Q: The target is ribosomal RNA large subunit methyltransferase H from Gluconacetobacter diazotrophicus. Its sequence: MRLIAVGRMKDRVERDLFQRYAERLSPRLDLVEVAEGRGAPAEIKRREGQALLSALPDRAFAVALDEGGRAHDSLAFARVLERWLGLSRPVCFLVGGAEGLDGPVLARADDTLSLGPMTWPHMLIRGLLAEQLYRARAIASGHPYHRAGRPA

The starting design is a 70-residue minibinder: GAERERRRLDREAFRLLVELFERYARLAAAEVARNPPPRVTVDGGRFSVEEMRALARYYRDEIAASRALD

A model of the two together, with the target as the first chain:
Amino acid sequence: MRLIAVGRMKDRVERDLFQRYAERLSPRLDLVEVAEGRGAPAEIKRREGQALLSALPDRAFAVALDEGGRAHDSLAFARVLERWLGLSRPVCFLVGGAEGLDGPVLARADDTLSLGPMTWPHMLIRGLLAEQLYRARAIASGHPYHRAGRPA
Amino acid sequence: GAERERRRLDREAFRLLVELFERYARLAAAEVARNPPPRVTVDGGRFSVEEMRALARYYRDEIAASRALD
């Protein structure tokens, strides 16, 4: 799996959180960071969107993280992830910058994902996604990581 | 064994989650003290003090439950 995200993780705690889950995932979650855009908000959004799309491998199954995307409880997400991993395509997650995802990115995405009703801090999203993927894989393999009644 | 090591690694990650959610709760509390809206904007996120405290509490409880299995 690959996470393609706008901006560099500078905070040590946020980076460590991401890395601890990402390196324990099977398949692993590799991080690709693309540059933040410059200019007016619409130009930033467009440039970041182009960078995200250019970083997609051939035949990628692209999942856009978007507040309007599909939300899942942990059991449902485990089934969805198993389906994605069964497609024999590189599964790639797309995370925008502060301006969000441009229209062409949402149009290219094969699916969308929401991490719940809150708007998360940008750099926290990556660690949260990695944790959710780890939880989904633990559910699928029967490992006792997941506990029912988790908030959010 | 392998399960005990897995739980130890899980607890290390839970401690990072606790630290981050408590950090964002403190940042939200500072913003609320100036002008009390129900949610604040921090680092592009929009959330309440209570939302972050509840998440930190959840993972603190997970650490305790994990240790009880050792």
């Amino acid at each position: 799996m690959r996470l393609i995200a706008v901006g560099r993780m500078k905070d040590r705690v946020e980076r460590d959180l991401f890395q601890r889950y990402a390196e324990r995932l099977s398949p692993r979650l590799d991080l690709v960071e693309v540059a933040e855009g410059r200019g007016a908000p619409a130009e930033i959004k467009r440039r970041e969107g182009q960078a995200l799309l250019s970083a997609l491998p051939d035949r990628a199954f692209a999942v856009a993280l978007d507040e309007g995307g599909r939300a899942h409880d942990s059991l449902a997400f485990a089934r969805v992830l198993e389906r994605w991993l069964g497609l024999s395509r590189p599964v790639c997650f797309l995370v925008g910058g502060a301006e969000g995802l441009d229209g062409p990115v949402l149009a290219r995405a094969d699916d969308t994902l929401s991490l719940g009703p809150m708007t998360w801090p940008h750099m926290l999203i990556r660690g949260l996604l990695a944790e959710q993927l780890y939880r989904a894989r633990a559910i699928a393999s029967g490992h006792p990581y997941h506990r029912a009644g988790r908030p959010a | 064994g392998a399960e005990r090591e897995r739980r130890r690694l899980d607890r290390e990650a839970f401690r990072l989650l606790v630290e981050l959610f408590e950090r964002y709760a403190r940042l939200a509390a500072a913003e609320v003290a100036r002008n009390p809206p129900p949610r604040v904007t921090v680092d592009g996120g929009r959330f309440s003090v209570e939302e972050m405290r509840a998440l930190a509490r959840y993972y603190r409880d997970e650490i305790a439950a994990s240790r009880a299995l050792d």

What site does it cover?

A: It covers a helical surface, including target E14, R20 and R24, a largely hydrophobic stretch from M118 to L124, and a loop carrying Y145, R147 and R150. All structures and binding outcomes here are computed predictions, not measurements.

Q: Does the binder mutation E62D leave binding better or worse than at the start?

A: Neither; predicted binding is about equal. The shorter acid keeps the salt bridge to target R147 but stops packing against it, while binder Y58 picks up contacts with that arginine. The start remains the running best.

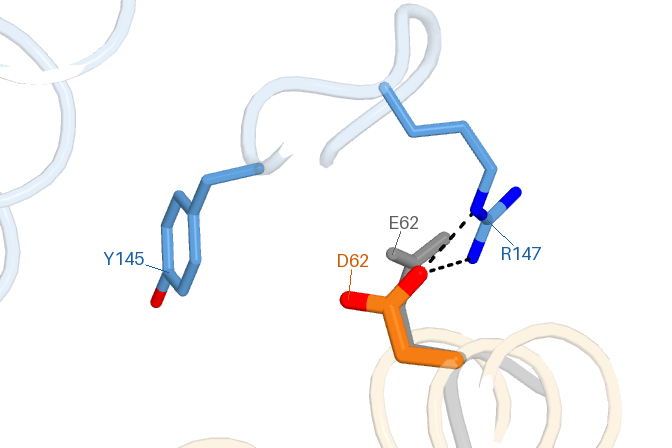
E62D near target Y145 and R147, with the old side chain gray, the new one orange and target residues blue. These views use one predicted model apiece and draw its polar contacts as dashes; the text goes by what most predictions agree on, which may be fewer bonds.

Q: Give me a call on L9M with R46S: keep, cut, or indifferent?

A: Indifferent; modelled binding is flat, so neither is carried forward. Methionine rests against target R24 as leucine does. Position 46 hydrogen-bonds to target T119 through the backbone, which serine can do too.

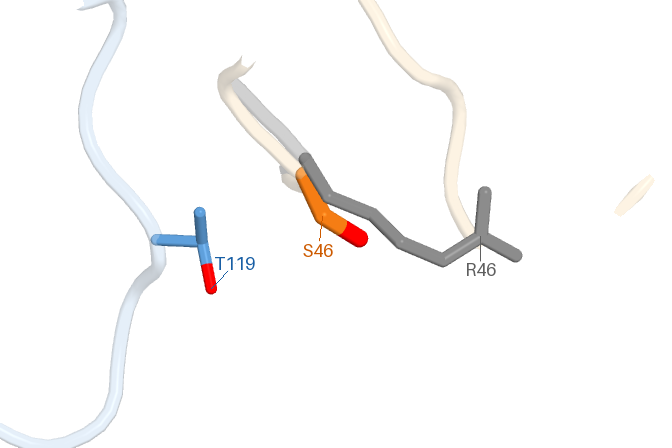
R46S beside target T119.

Q: Is the L16A, M52F mutant predicted to improve on the running best?

A: No, it is roughly equal. Alanine gives up target V13 and D16, while phenylalanine spreads beyond target W120 to M118, P121 and L124. A loss and a gain may be cancelling.

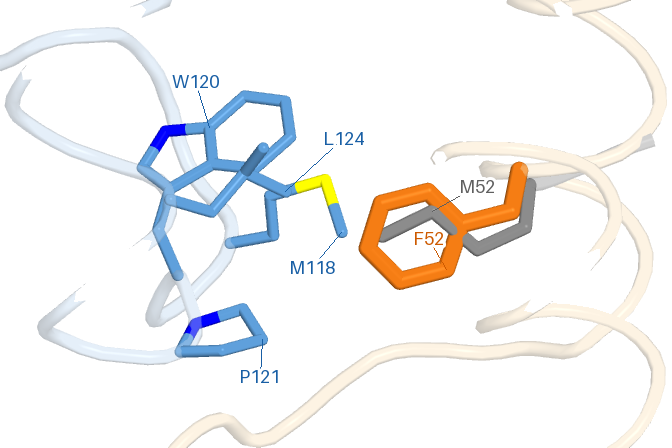
M52F among target M118, W120, P121 and L124.

Q: Any binding penalty from E51Q?

A: None; it's a large predicted bonus, and this mutant becomes the running best. Both side chains lie against target M118, and binder Y59 loses its hydrogen bond to target E131, so the contacts don't explain the gain. Possibly a neutral amide is easier to bury than a charge beside this hydrophobic stretch.

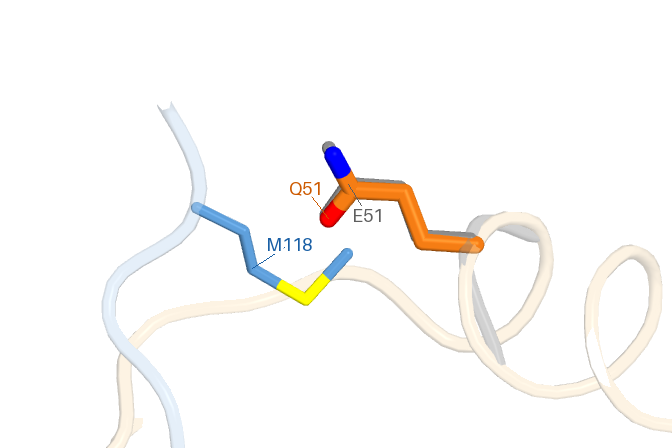
E51Q beside target M118.

Q: Does binding rise after Y58E?

A: No, it is predicted to fall. Tyrosine lies against target R150 and P151, whereas glutamate keeps only the proline and forms no salt bridge. The ring's broad surface seems more useful here than a negative charge.

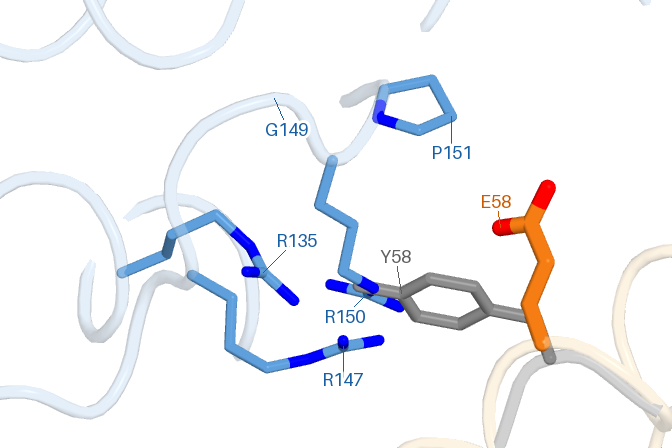
Y58E with target R135, R147, R150 and P151.

Q: Which direction does affinity move with E12K and E62Q?

A: Downward, in the prediction. Lysine replaces a salt bridge to target R20 with a like charge, and glutamine trades the bridge to target R147 for hydrogen bonds. Both arginines plausibly prefer acidic partners, though the blame can't be divided.

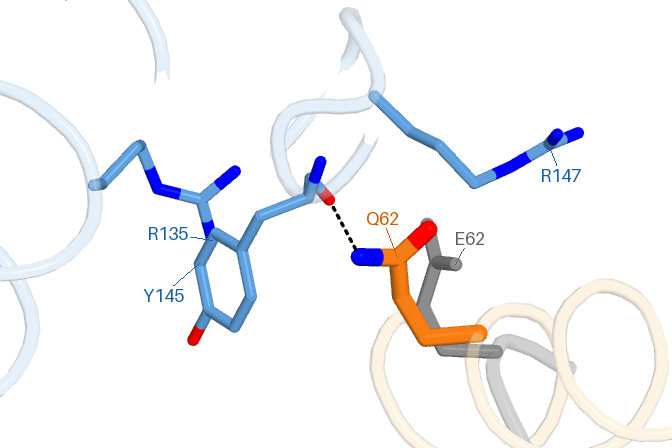
E62Q near target R135, Y145 and R147.

Q: Tell me whether A13D, R23Q and M52I together leave binding better or worse.

A: Far worse, as modelled, and the binder can't be placed reliably enough to read new contacts. In the running best, A13 touches target Y21, R23 pairs with target D11, and M52 meets target W120 and P121. Burying an acid, losing a salt bridge or adding a branched side chain could each contribute.

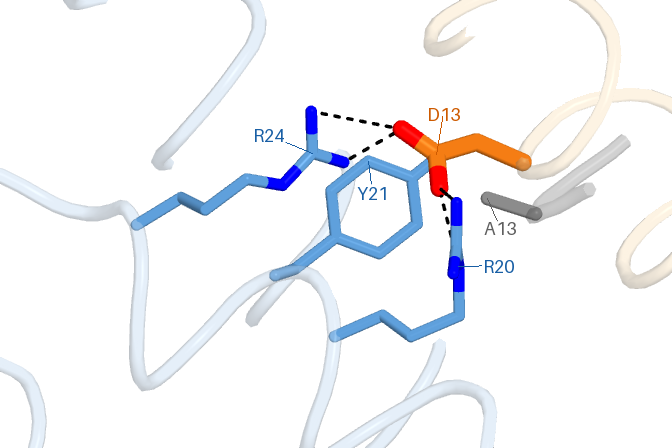
A13D with target R20, Y21 and R24.

Q: Keep, cut, or indifferent on L16H?

A: Cut; predicted binding worsens. Histidine reaches the same target residues, V13, D16, L17 and R20, so no lost contact accounts for it. A polar ring may suit that partly greasy surface less well than leucine.

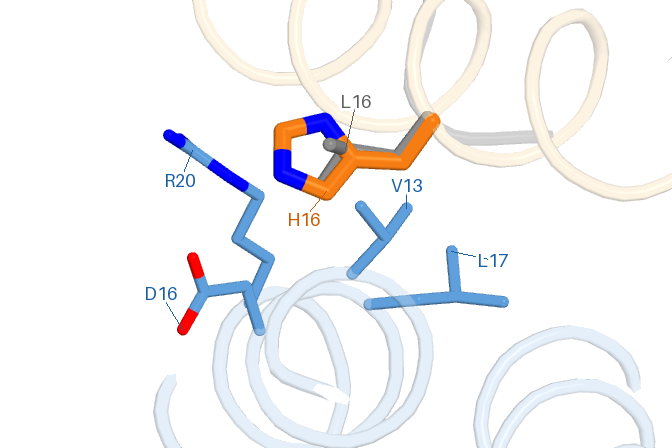
L16H against target V13, D16, L17 and R20.

Q: Is L9F with Y24M expected to be an improvement?

A: No, a large step backward. Phenylalanine adds packing against target R20, but binder D10 loses its salt bridge to target R24. Methionine shifts from target L124 to M123 and lacks the hydroxyl that bonds to target E14. Either lost polar link could matter.

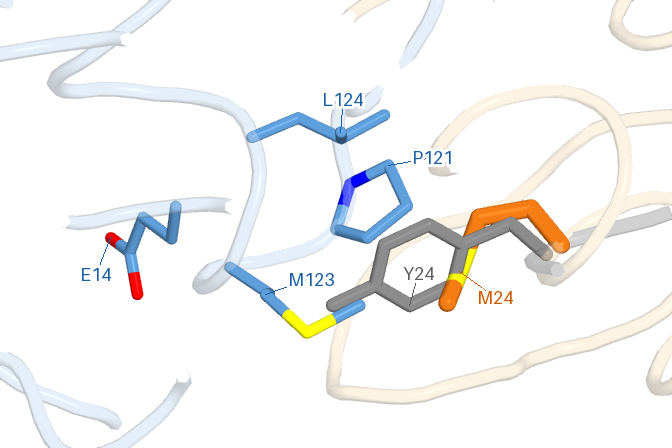
Y24M near target E14, P121, M123 and L124.

Q: Any penalty from F14M with L55A?

A: None predicted, and no bonus either. Methionine only grazes target Y145, and alanine lets go of target W120 and P151. New contacts elsewhere, including binder D10 with target Y134, may compensate.

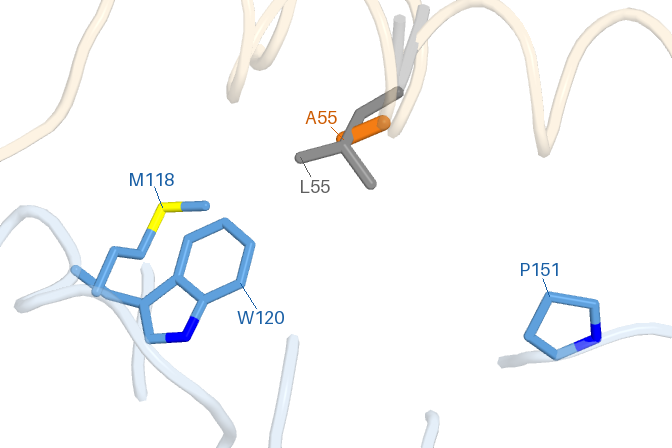
L55A with target M118, W120 and P151.

Q: Determine whether binding rises after Y24L.

A: No, computed binding falls. Leucine keeps target L124 but loses P121 and the hydrogen bond to E14, and binder L20 slips off target V13 and E14. This single mutation suggests that hydrophobic bulk can't replace tyrosine's reach and hydroxyl.

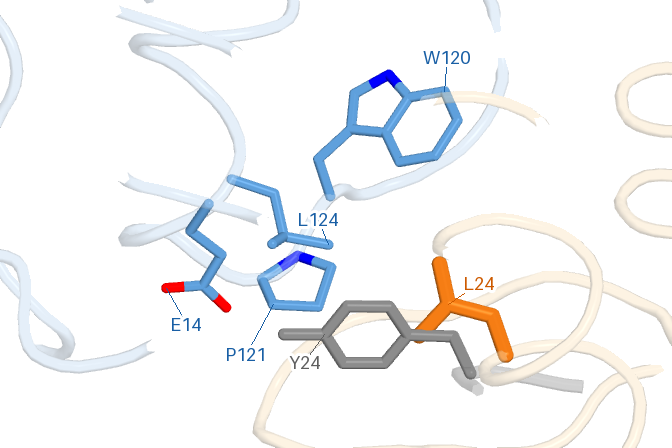
Y24L near target E14, W120, P121 and L124.

Q: Which way does affinity go with F14L, M52F and L55Y?

A: Upward, as predicted, and all three join E51Q in the running best. Tyrosine keeps target W120 and P151, adds M118 and R150, and hydrogen-bonds to the backbone of P151 and A152. Binder L14 merely brushes target Y145, and F52 holds only target P121. The contacts point toward the tyrosine, but no mutant isolates it.

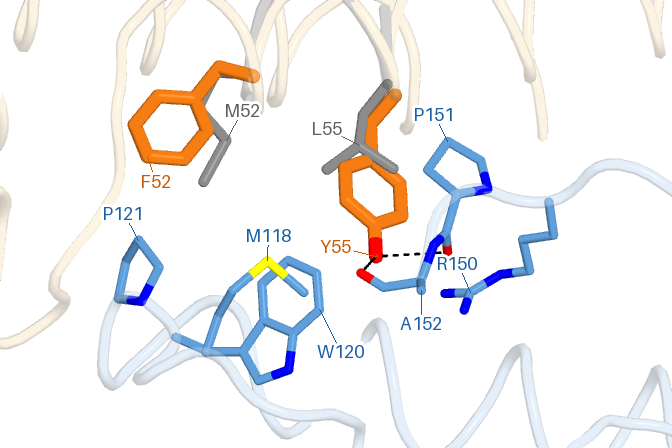
L55Y and M52F among target M118, W120, P121, R150, P151 and A152.

Q: Better or worse with D10E, E19R and Y59L?

A: Worse, by prediction. The longer acid at 10 gains a hydrogen bond to target H143 but loses the salt bridge to target R24. Arginine at 19 scarcely reaches target V13, and leucine at 59 can't hydrogen-bond to target R150. Any of these losses could be responsible.

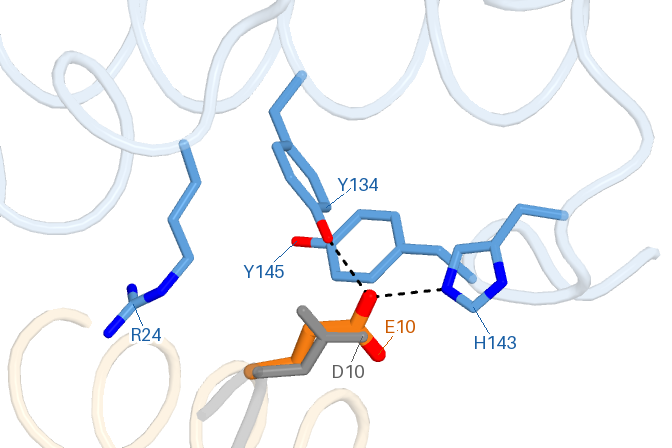
D10E with target R24, Y134, H143 and Y145.

Q: What's the call on Y58W with E62D?

A: Indifferent; expected binding is flat, so the running best stands. Tryptophan packs much as tyrosine does but loses the hydrogen bond to target R135, while aspartate bridges both target R135 and R147. Binder Y59 also loses its bond to target R150, so the changes may offset one another.

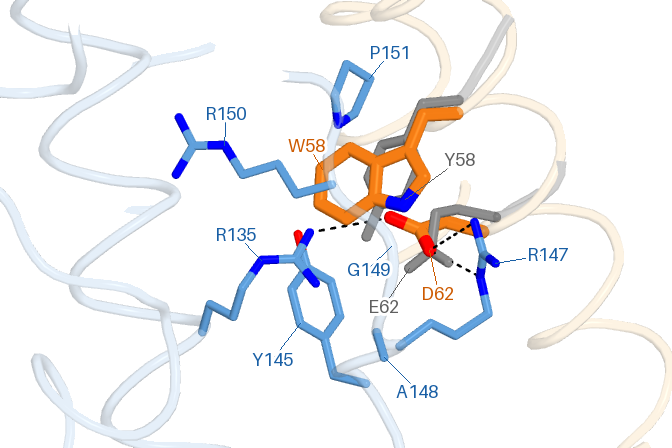
Y58W and E62D near target R135, R147, G149, R150 and P151.

Q: Is the A13Y, F47L, D61S mutant predicted to be an improvement?

A: No, a big step backward. Leucine loses target T119 and P121, which the phenylalanine covers. Tyrosine at 13 extends to target R24, perhaps crowding out binder R6 and L9, which both lose contact there. Binder S61 gains a backbone hydrogen bond to target R147, evidently not enough to compensate.

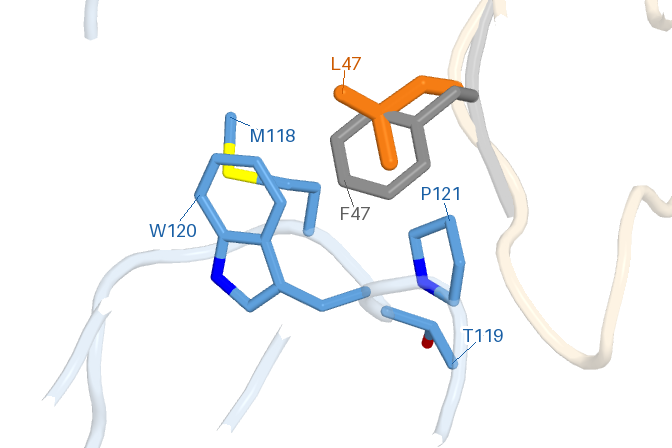
F47L against target M118, T119, W120 and P121.

Q: Does Q51E carry a binding penalty?

A: Yes, a predicted penalty. The restored glutamate hardly meets target M118, where glutamine packs against it. The amide thus beats the acid in two different backgrounds, supporting the idea that negative charge is unwelcome here.

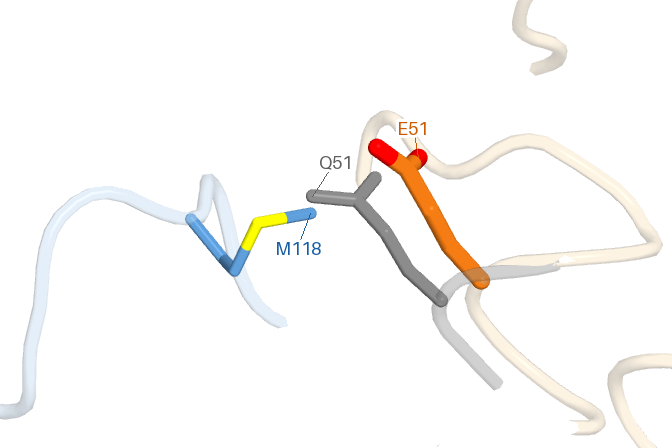
Q51E beside target M118.

Q: Does binding rise after R46E, Y55Q and D61E?

A: No, it falls in the model. Position 46 loses its hydrogen bonds to target T119 and a salt bridge to target E67, and glutamine at 55 retains only target W120. Binder E61 gains a salt bridge to target R150, but the losses appear to outweigh it.

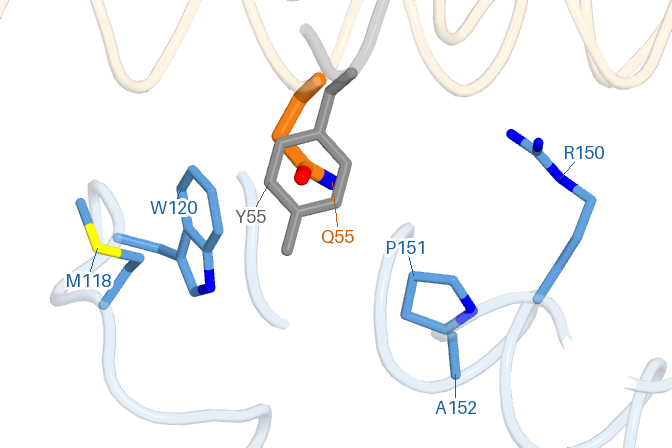
Y55Q with target M118, W120, R150, P151 and A152.

Q: Where does affinity move with F21L and E62D?

A: Predicted affinity moves upward, and both mutations enter the running best. Leucine keeps target W120 while releasing L124 and L128, and aspartate bridges target R135 as well as R147. E62D alone is neutral in the starting design, so the gain may depend on the smaller residue at 21 or on the combination.

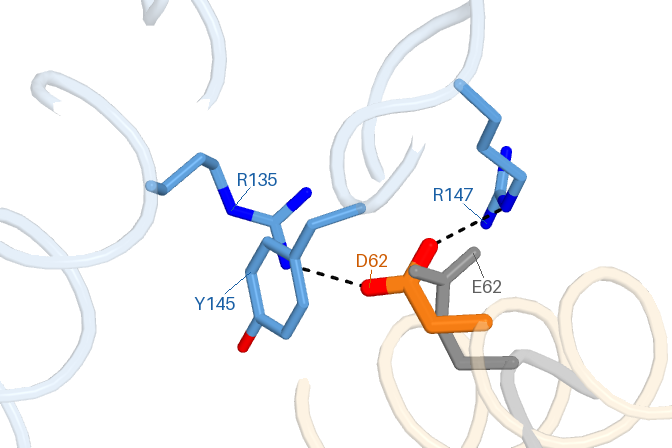
E62D near target R135, Y145 and R147.

Q: Which design is best overall?

A: That last mutant, carrying F14L, F21L, E51Q, M52F, L55Y and E62D. It is predicted to bind far better than the start, with a confidently modelled interface. Its sequence: GAERERRRLDREALRLLVELLERYARLAAAEVARNPPPRVTVDGGRFSVEQFRAYARYYRDDIAASRALD

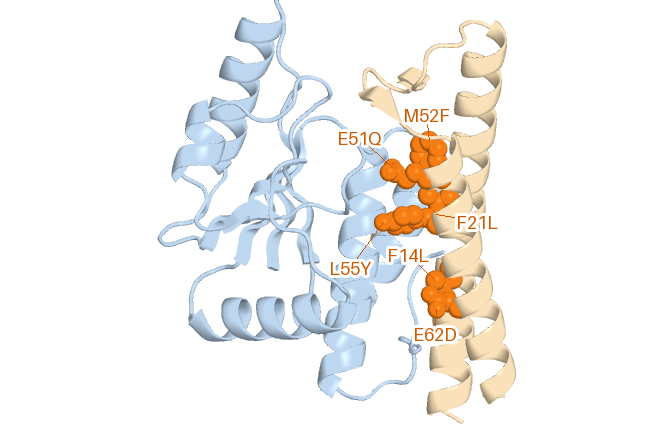
The final complex, with the target pale blue, the binder pale orange and side chains that differ from the start as orange spheres.

Q: So what does this target want from a binder?

A: Around target M118 to L124, the predictions favor uncharged packing. The clearest case is glutamine over glutamate at binder position 51. Binder L21, F47, F52 and Y55 surround target W120, though the support for each comes from combined mutations.

Single mutations favor binder Y24, whose hydroxyl reaches target E14, leucine over histidine at 16, and a ring over an acid at 58, against target R150 and P151. The predictions also lean toward acids facing the target's arginines: binder D10 with R24, E12 with R20, and D62 with R135 and R147.

They disfavor glutamate at 51 or 58 and aliphatic replacements at 24. Less certainly, since other mutations come along, they argue against a bulky or charged residue at 13, a smaller one at 47, and a positive charge facing target R20.